Engineer: The surface this binder covers is a stretch of strands and adjoining loops on SpoVG, a putative septation protein from bacteria. The binder is a helical minibinder of 93 residues.

Target: MEITEVRIKRFEDPQGKLMGFASVTFDGCFVVHNLRIVSGEKGVFVAMPSRQLPNNKFVDVAHPVTNEMRAKIQQAVLRQFEQTKSDPPKETPPPAEPSH

Starting binder: SEEENEERAAMQYIEAGLKLKYVAKELPNSKAAKRALELFRKAFGSSEKEIRKKMKEKKVDLNRLMYLATQIFFADGKGIEKYVDELEKLLNQ

Modelled complex:
């Protein structure tokens, strides 16, 4: 399963830990919206979209089930986020093609 | 933990406000986008501190709030009036 597009909506002047949102497209055919780009103690990280349950706990509505996929999502989103940091508006280059 | 759940809820209220602010900035000529932001700010204020205080006083369906803010955020200004109307019902009555 390959990440084929990452789109960033970056806050120009974030006032807290939330830096923006990402949308990730898989295999050119499935998109997950509302991934959060968050500033934490160890730097910027990616949180999966979540909702509140009736017992006030939260659950992710979409998430990787392997460490490999989680790392792949985080690396792709953070790479794209860093490319937009110097205020090129909404430019999302296509993912680099792997060697044949 | 209960403290972790409260923090996650607070972050979602703050997120809803940030989404509505973003849309109002991106669509400066949209009265609907401006109205949505004003409704949120009247209910919860403009700052993280105000939001954290008022979310404890004014209980709303958080998933409904987030759904409406997210629909407005991703609509690119198209057809958001109905979601803003529903946001008004949620926040005022």

Analyst: That surface mixes aromatic and positively charged side chains, and the binder meets it mainly with helices 1 and 4. Every structure and binding outcome here comes from computation, with no experiment behind it.

Engineer: Suppose N5T were introduced into helix 1. What would happen to predicted binding?

Analyst: Probably little change. Asn5 rests against the target's Asn56 and Lys57, while threonine reaches only Asn56. The binder's Gln12 also loses a backbone hydrogen bond to the target's Ser50, and its Leu62 leaves the target's Gln52, at no evident cost. The starting design remains the incumbent.

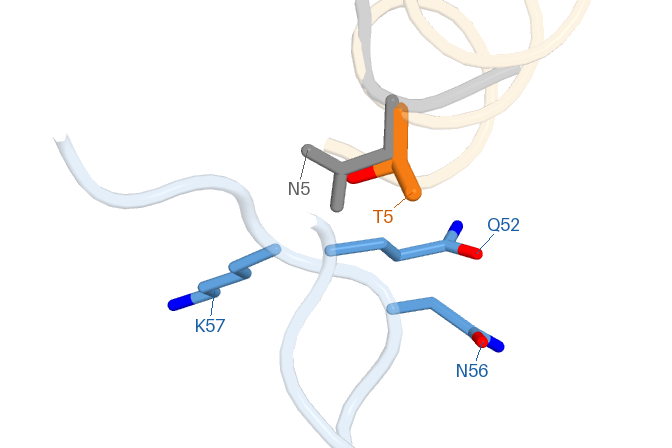
N5T near the target's Gln52, Asn56 and Lys57, with the old binder laid onto the new pose, the old side chain gray, the new one orange and target residues blue. Here and below, any dashes link polar atoms that lie close in one sampled model; the description keeps to bonds found in a majority of the models.

Engineer: Is predicted binding better after K19M, also in helix 1, or not?

Analyst: Better, yes, by a wide margin. Lys19 lies against the target's Phe21 and hydrogen-bonds to its Asn34. Methionine gives up that bond and keeps the ring contact. A flexible, uncharged side chain plausibly suits this aromatic patch better, and it removes a positive charge from beside a basic surface. This variant becomes the incumbent.

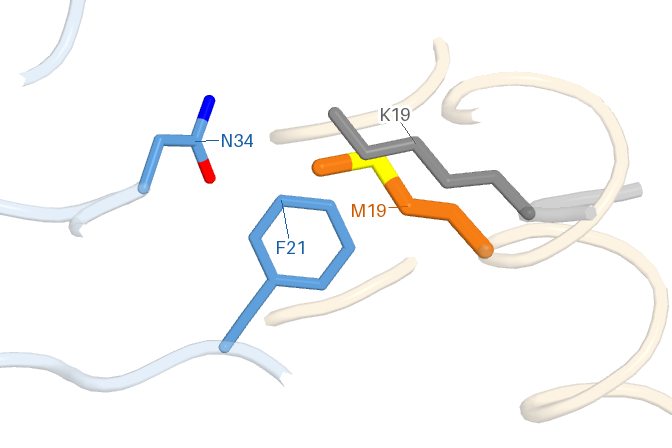
K19M with the target's Phe21 and Asn34.

Engineer: Tag the prediction for E15F, in the same helix: better, worse or tie.

Analyst: Worse, and greatly so. Glu15 touches the target's Leu18, Phe21 and Arg36, and forms a salt bridge with that arginine. Phenylalanine keeps those neighbors but cannot pair with the charge, which likely matters. The binder's Gln12 and Leu62 also lose contact with the target's Ser50 backbone and Phe58, respectively.

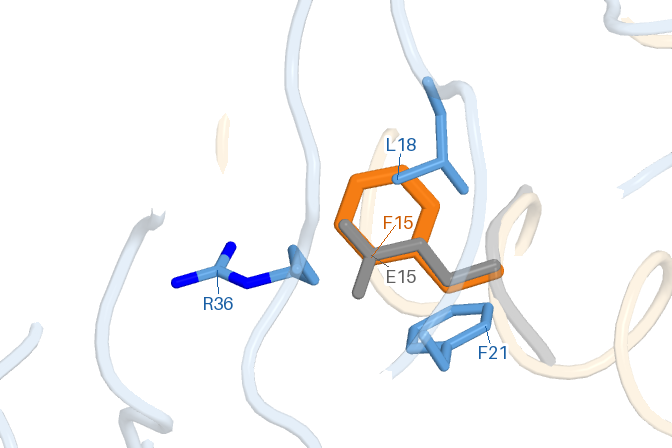
E15F with the target's Leu18, Phe21 and Arg36.

Engineer: Is the L18V variant, changing the binder's own Leu18 in helix 1, predicted to bind less well than the incumbent?

Analyst: Yes, much less well. Both leucine and valine touch the target's Phe11, so the contacts don't explain the drop. Valine is shorter and less suited to helices, and either property could contribute.

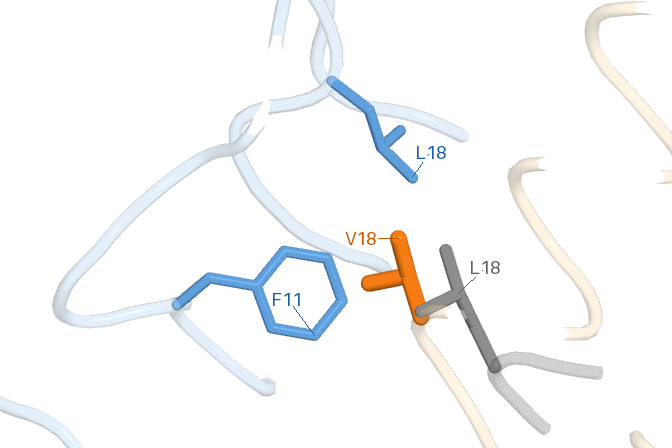
L18V on the binder, with the target's Phe11 and Leu18.

Engineer: Is E15S a predicted improvement or a regression?

Analyst: A large regression. Serine retains only the target's Phe21, losing the Arg36 salt bridge, and the binder shifts. Its Phe73, Phe74 and Asp76 each lose an interaction with the target's Lys9. New contacts, including a salt bridge from the binder's Arg8 to the target's Asp60, evidently don't compensate.

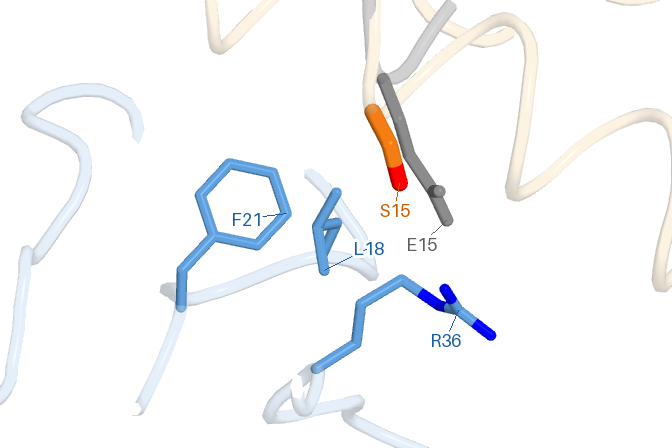
E15S with the target's Leu18, Phe21 and Arg36.

Engineer: If the Y22R variant were made, further along helix 1, would it be expected to lose grip?

Analyst: Yes, its predicted grip loosens. Tyr22 lies against the target's Lys9 and Phe11. Arginine trades both for a hydrogen bond to the backbone of the target's Arg10. That seems a poor exchange for the ring's packing, and it brings positive charge toward basic residues.

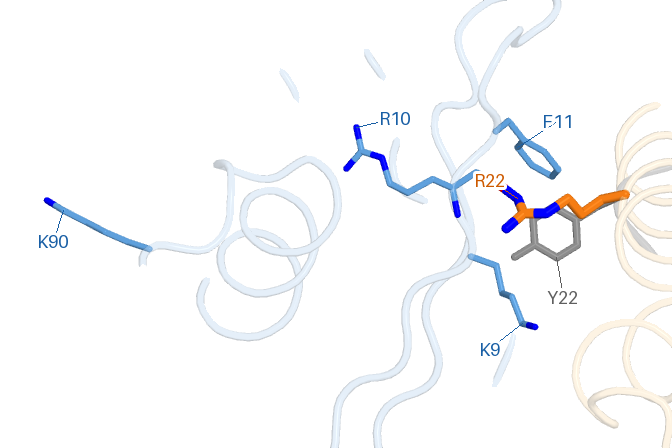
Y22R with the target's Lys9, Arg10, Phe11 and Lys90.

Engineer: Suppose E15L were introduced. What would happen?

Analyst: Binding would probably weaken sharply. Leucine touches the target's Phe21 and Arg36 but forms no salt bridge. The binder shifts again, and helix 4 loses contacts with the target's Lys9 and Asn34. Hydrophobic bulk appears to be no substitute for glutamate's charge.

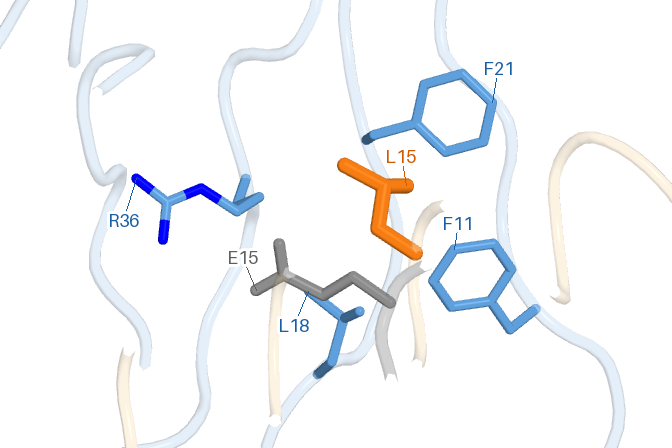
E15L with the target's Phe11, Leu18, Phe21 and Arg36.

Engineer: Is modelled binding better after F74W, in helix 4, or not?

Analyst: Far better. Phe74 touches the target's Lys9 and His33. Tryptophan keeps those, extends across the target's Arg7, Phe21, Ala22 and Ser23, and hydrogen-bonds to its Asn34. The binder's Thr70 also gains contact with His33. The larger ring system seems to fill space that phenylalanine leaves open, while supplying a hydrogen-bond donor. This is the new incumbent, carrying both K19M and F74W.

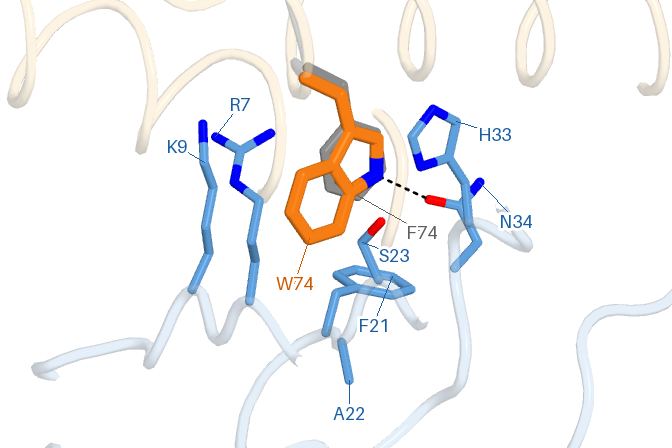
F74W with the target's Arg7, Lys9, Phe21, Ala22, Ser23, His33 and Asn34.

Engineer: Tag the prediction for W74L: better, worse or tie.

Analyst: Worse. Of tryptophan's partners on the target, leucine keeps only His33. The binder's Thr70 loses its packing against His33 and Asn34, and its Glu26 loses a salt bridge to the target's Lys9. This suggests the site needs breadth as well as hydrophobicity.

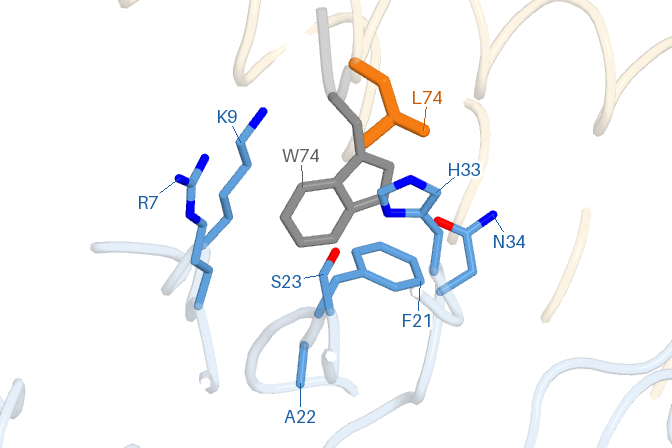
W74L with the target's Arg7, Lys9, Phe21, Ala22, Ser23, His33 and Asn34.

Engineer: Is the E48T variant, in helix 3, expected to bind less well than the incumbent?

Analyst: No, about as well. Glu48 only grazes the target's loop at Gln15 and Gly16, and threonine makes no lasting contact. There is apparently little to lose, and the incumbent stays.

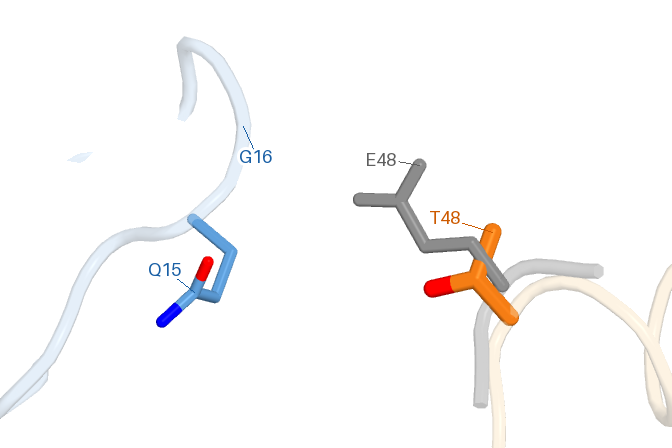
E48T with the target's Gln15 and Gly16.

Engineer: In predicted binding, is E15K an improvement or a regression?

Analyst: A regression. Lysine still lies against the target's Phe21 and Arg36, but puts a like charge beside the arginine where glutamate supplies an opposite one. The binder's Ala9 and Leu62 also come away from the target's Phe58. Every replacement tried for Glu15 loses the salt bridge and fares worse, which points to the charge pairing.

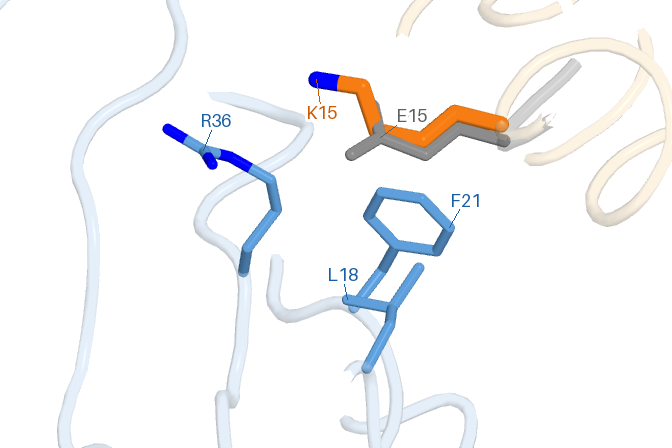
E15K with the target's Leu18, Phe21 and Arg36.

Engineer: Would the F73D variant, in helix 4, lose grip in the model?

Analyst: Yes, its predicted grip loosens a great deal. Phe73 lies against the target's Lys9 and Phe21, and its backbone hydrogen-bonds to Lys9. Aspartate keeps the Lys9 contacts and adds a salt bridge, but loses Phe21. The binder's Trp74 loses Phe21 too, its Tyr22 leaves the target's Phe11, and its Glu26 no longer pairs with Lys9. The ring probably supports an aromatic cluster worth more than the new charge pair.

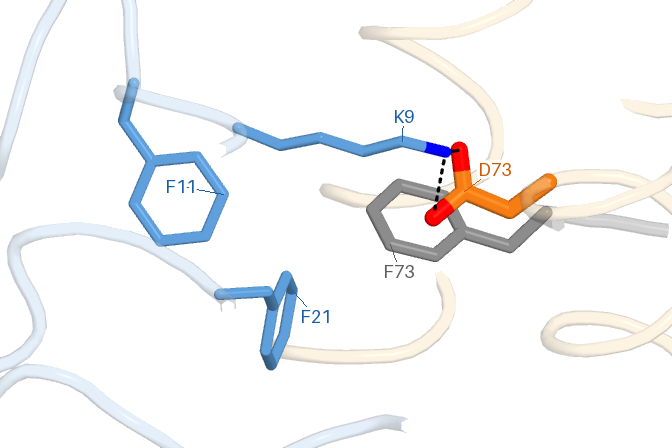
F73D with the target's Lys9, Phe11 and Phe21.

Engineer: Suppose E26D were introduced into helix 1. What would happen to binding?

Analyst: Probably little change. The shorter aspartate loses the salt bridge to the target's Lys9 and merely brushes its Lys90 and Glu91. That bridge looks dispensable, perhaps because the binder's Asp76 also pairs with Lys9. The incumbent keeps Glu26.

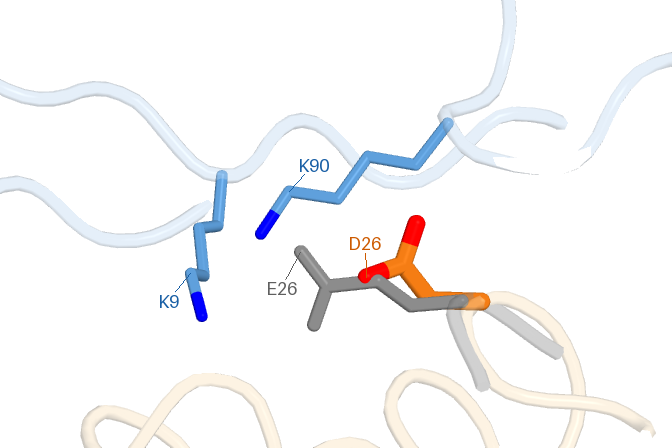
E26D with the target's Lys9 and Lys90.

Engineer: Is predicted binding better after E48Q, or not?

Analyst: Not better; essentially unchanged. Glutamine drops the charge and the faint contact with the target's Gln15 and Gly16. As with threonine, this suggests position 48 contributes little, and the substitution is not carried forward.

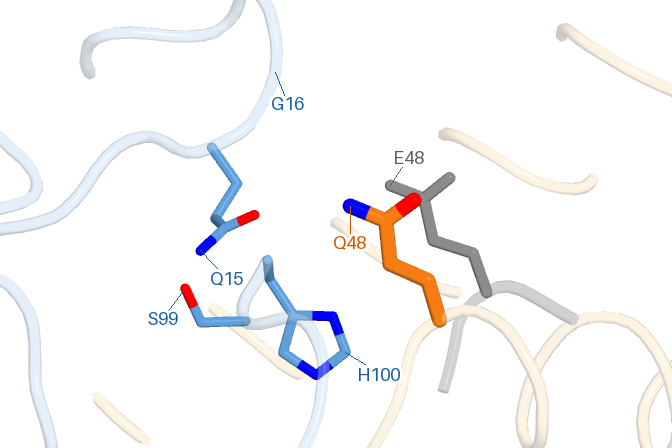
E48Q with the target's Gln15, Gly16, Ser99 and His100.

Engineer: Tag the prediction for Y22F: better, worse or tie.

Analyst: Tie. Phenylalanine meets the target's Lys9 and Phe11 as tyrosine does. Taken with Y22R, this implies that the ring matters and the hydroxyl is optional. Tyr22 stays.

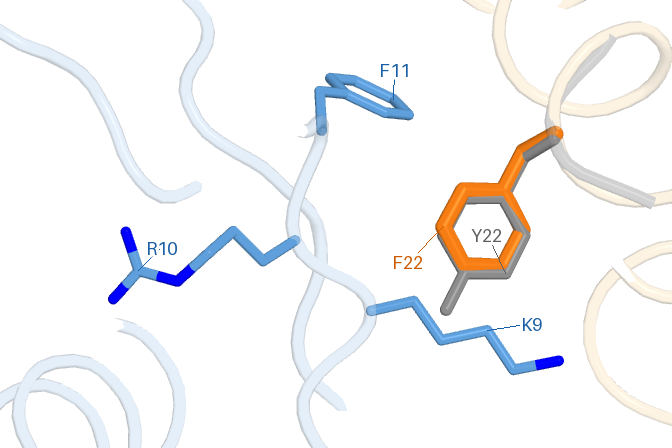
Y22F with the target's Lys9, Arg10 and Phe11.

Engineer: Is the T70S variant, in helix 4, predicted to bind less well than the incumbent?

Analyst: No, about as well. Thr70 sits against the target's His33 and Asn34 and hydrogen-bonds to Asn34. Serine keeps the bond and loses the packing, so the methyl group seems to add little. The incumbent stands.

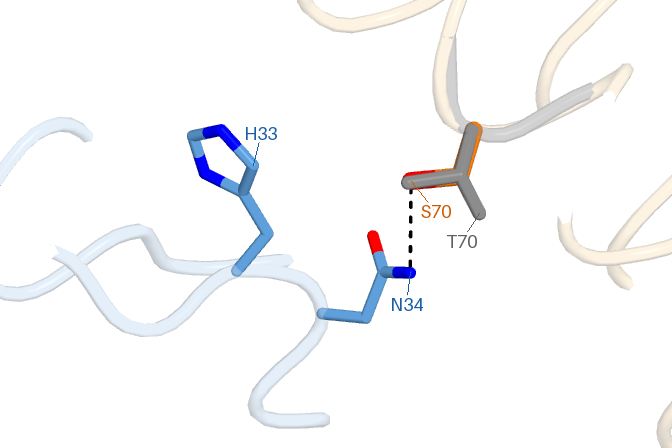
T70S with the target's His33 and Asn34.

Engineer: Which design comes out best overall?

Analyst: The one carrying K19M and F74W, predicted to bind far better than the start, with a confidently modelled interface.

Final binder: SEEENEERAAMQYIEAGLMLKYVAKELPNSKAAKRALELFRKAFGSSEKEIRKKMKEKKVDLNRLMYLATQIFWADGKGIEKYVDELEKLLNQ

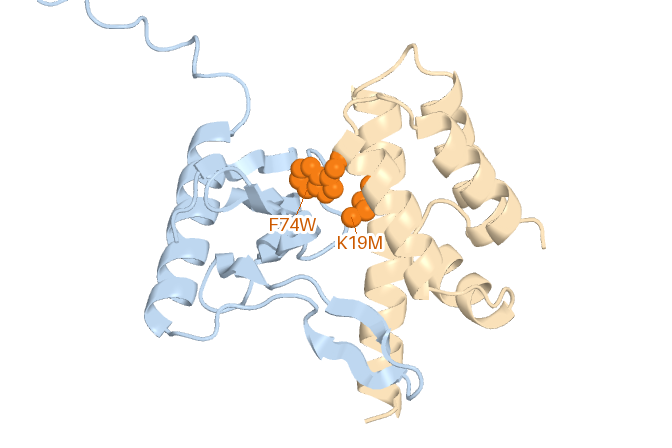
The whole final complex, with the target pale blue, the binder pale orange and the side chains that differ from the start as orange spheres.

Engineer: What does this target want from a binder?

Analyst: The predictions favor hydrophobic coverage of the target's Phe21 and Phe11, with a well-placed negative charge beside it. On the binder, that means methionine at 19, phenylalanine at 73, leucine at 18 and an aromatic ring at 22. At 74 they favor tryptophan, spanning the strands and bonding to the target's Asn34, and at 15 glutamate, pairing with its Arg36. Positions 5, 26, 48 and 70 tolerate the substitutions tried.

The predictions argue against replacing Glu15, shrinking the side chains at 18 or 74, and putting positive charge at 15, 19 or 22. They also disfavor trading the aromatic packing at 22 or 73 for a polar contact, even a salt bridge.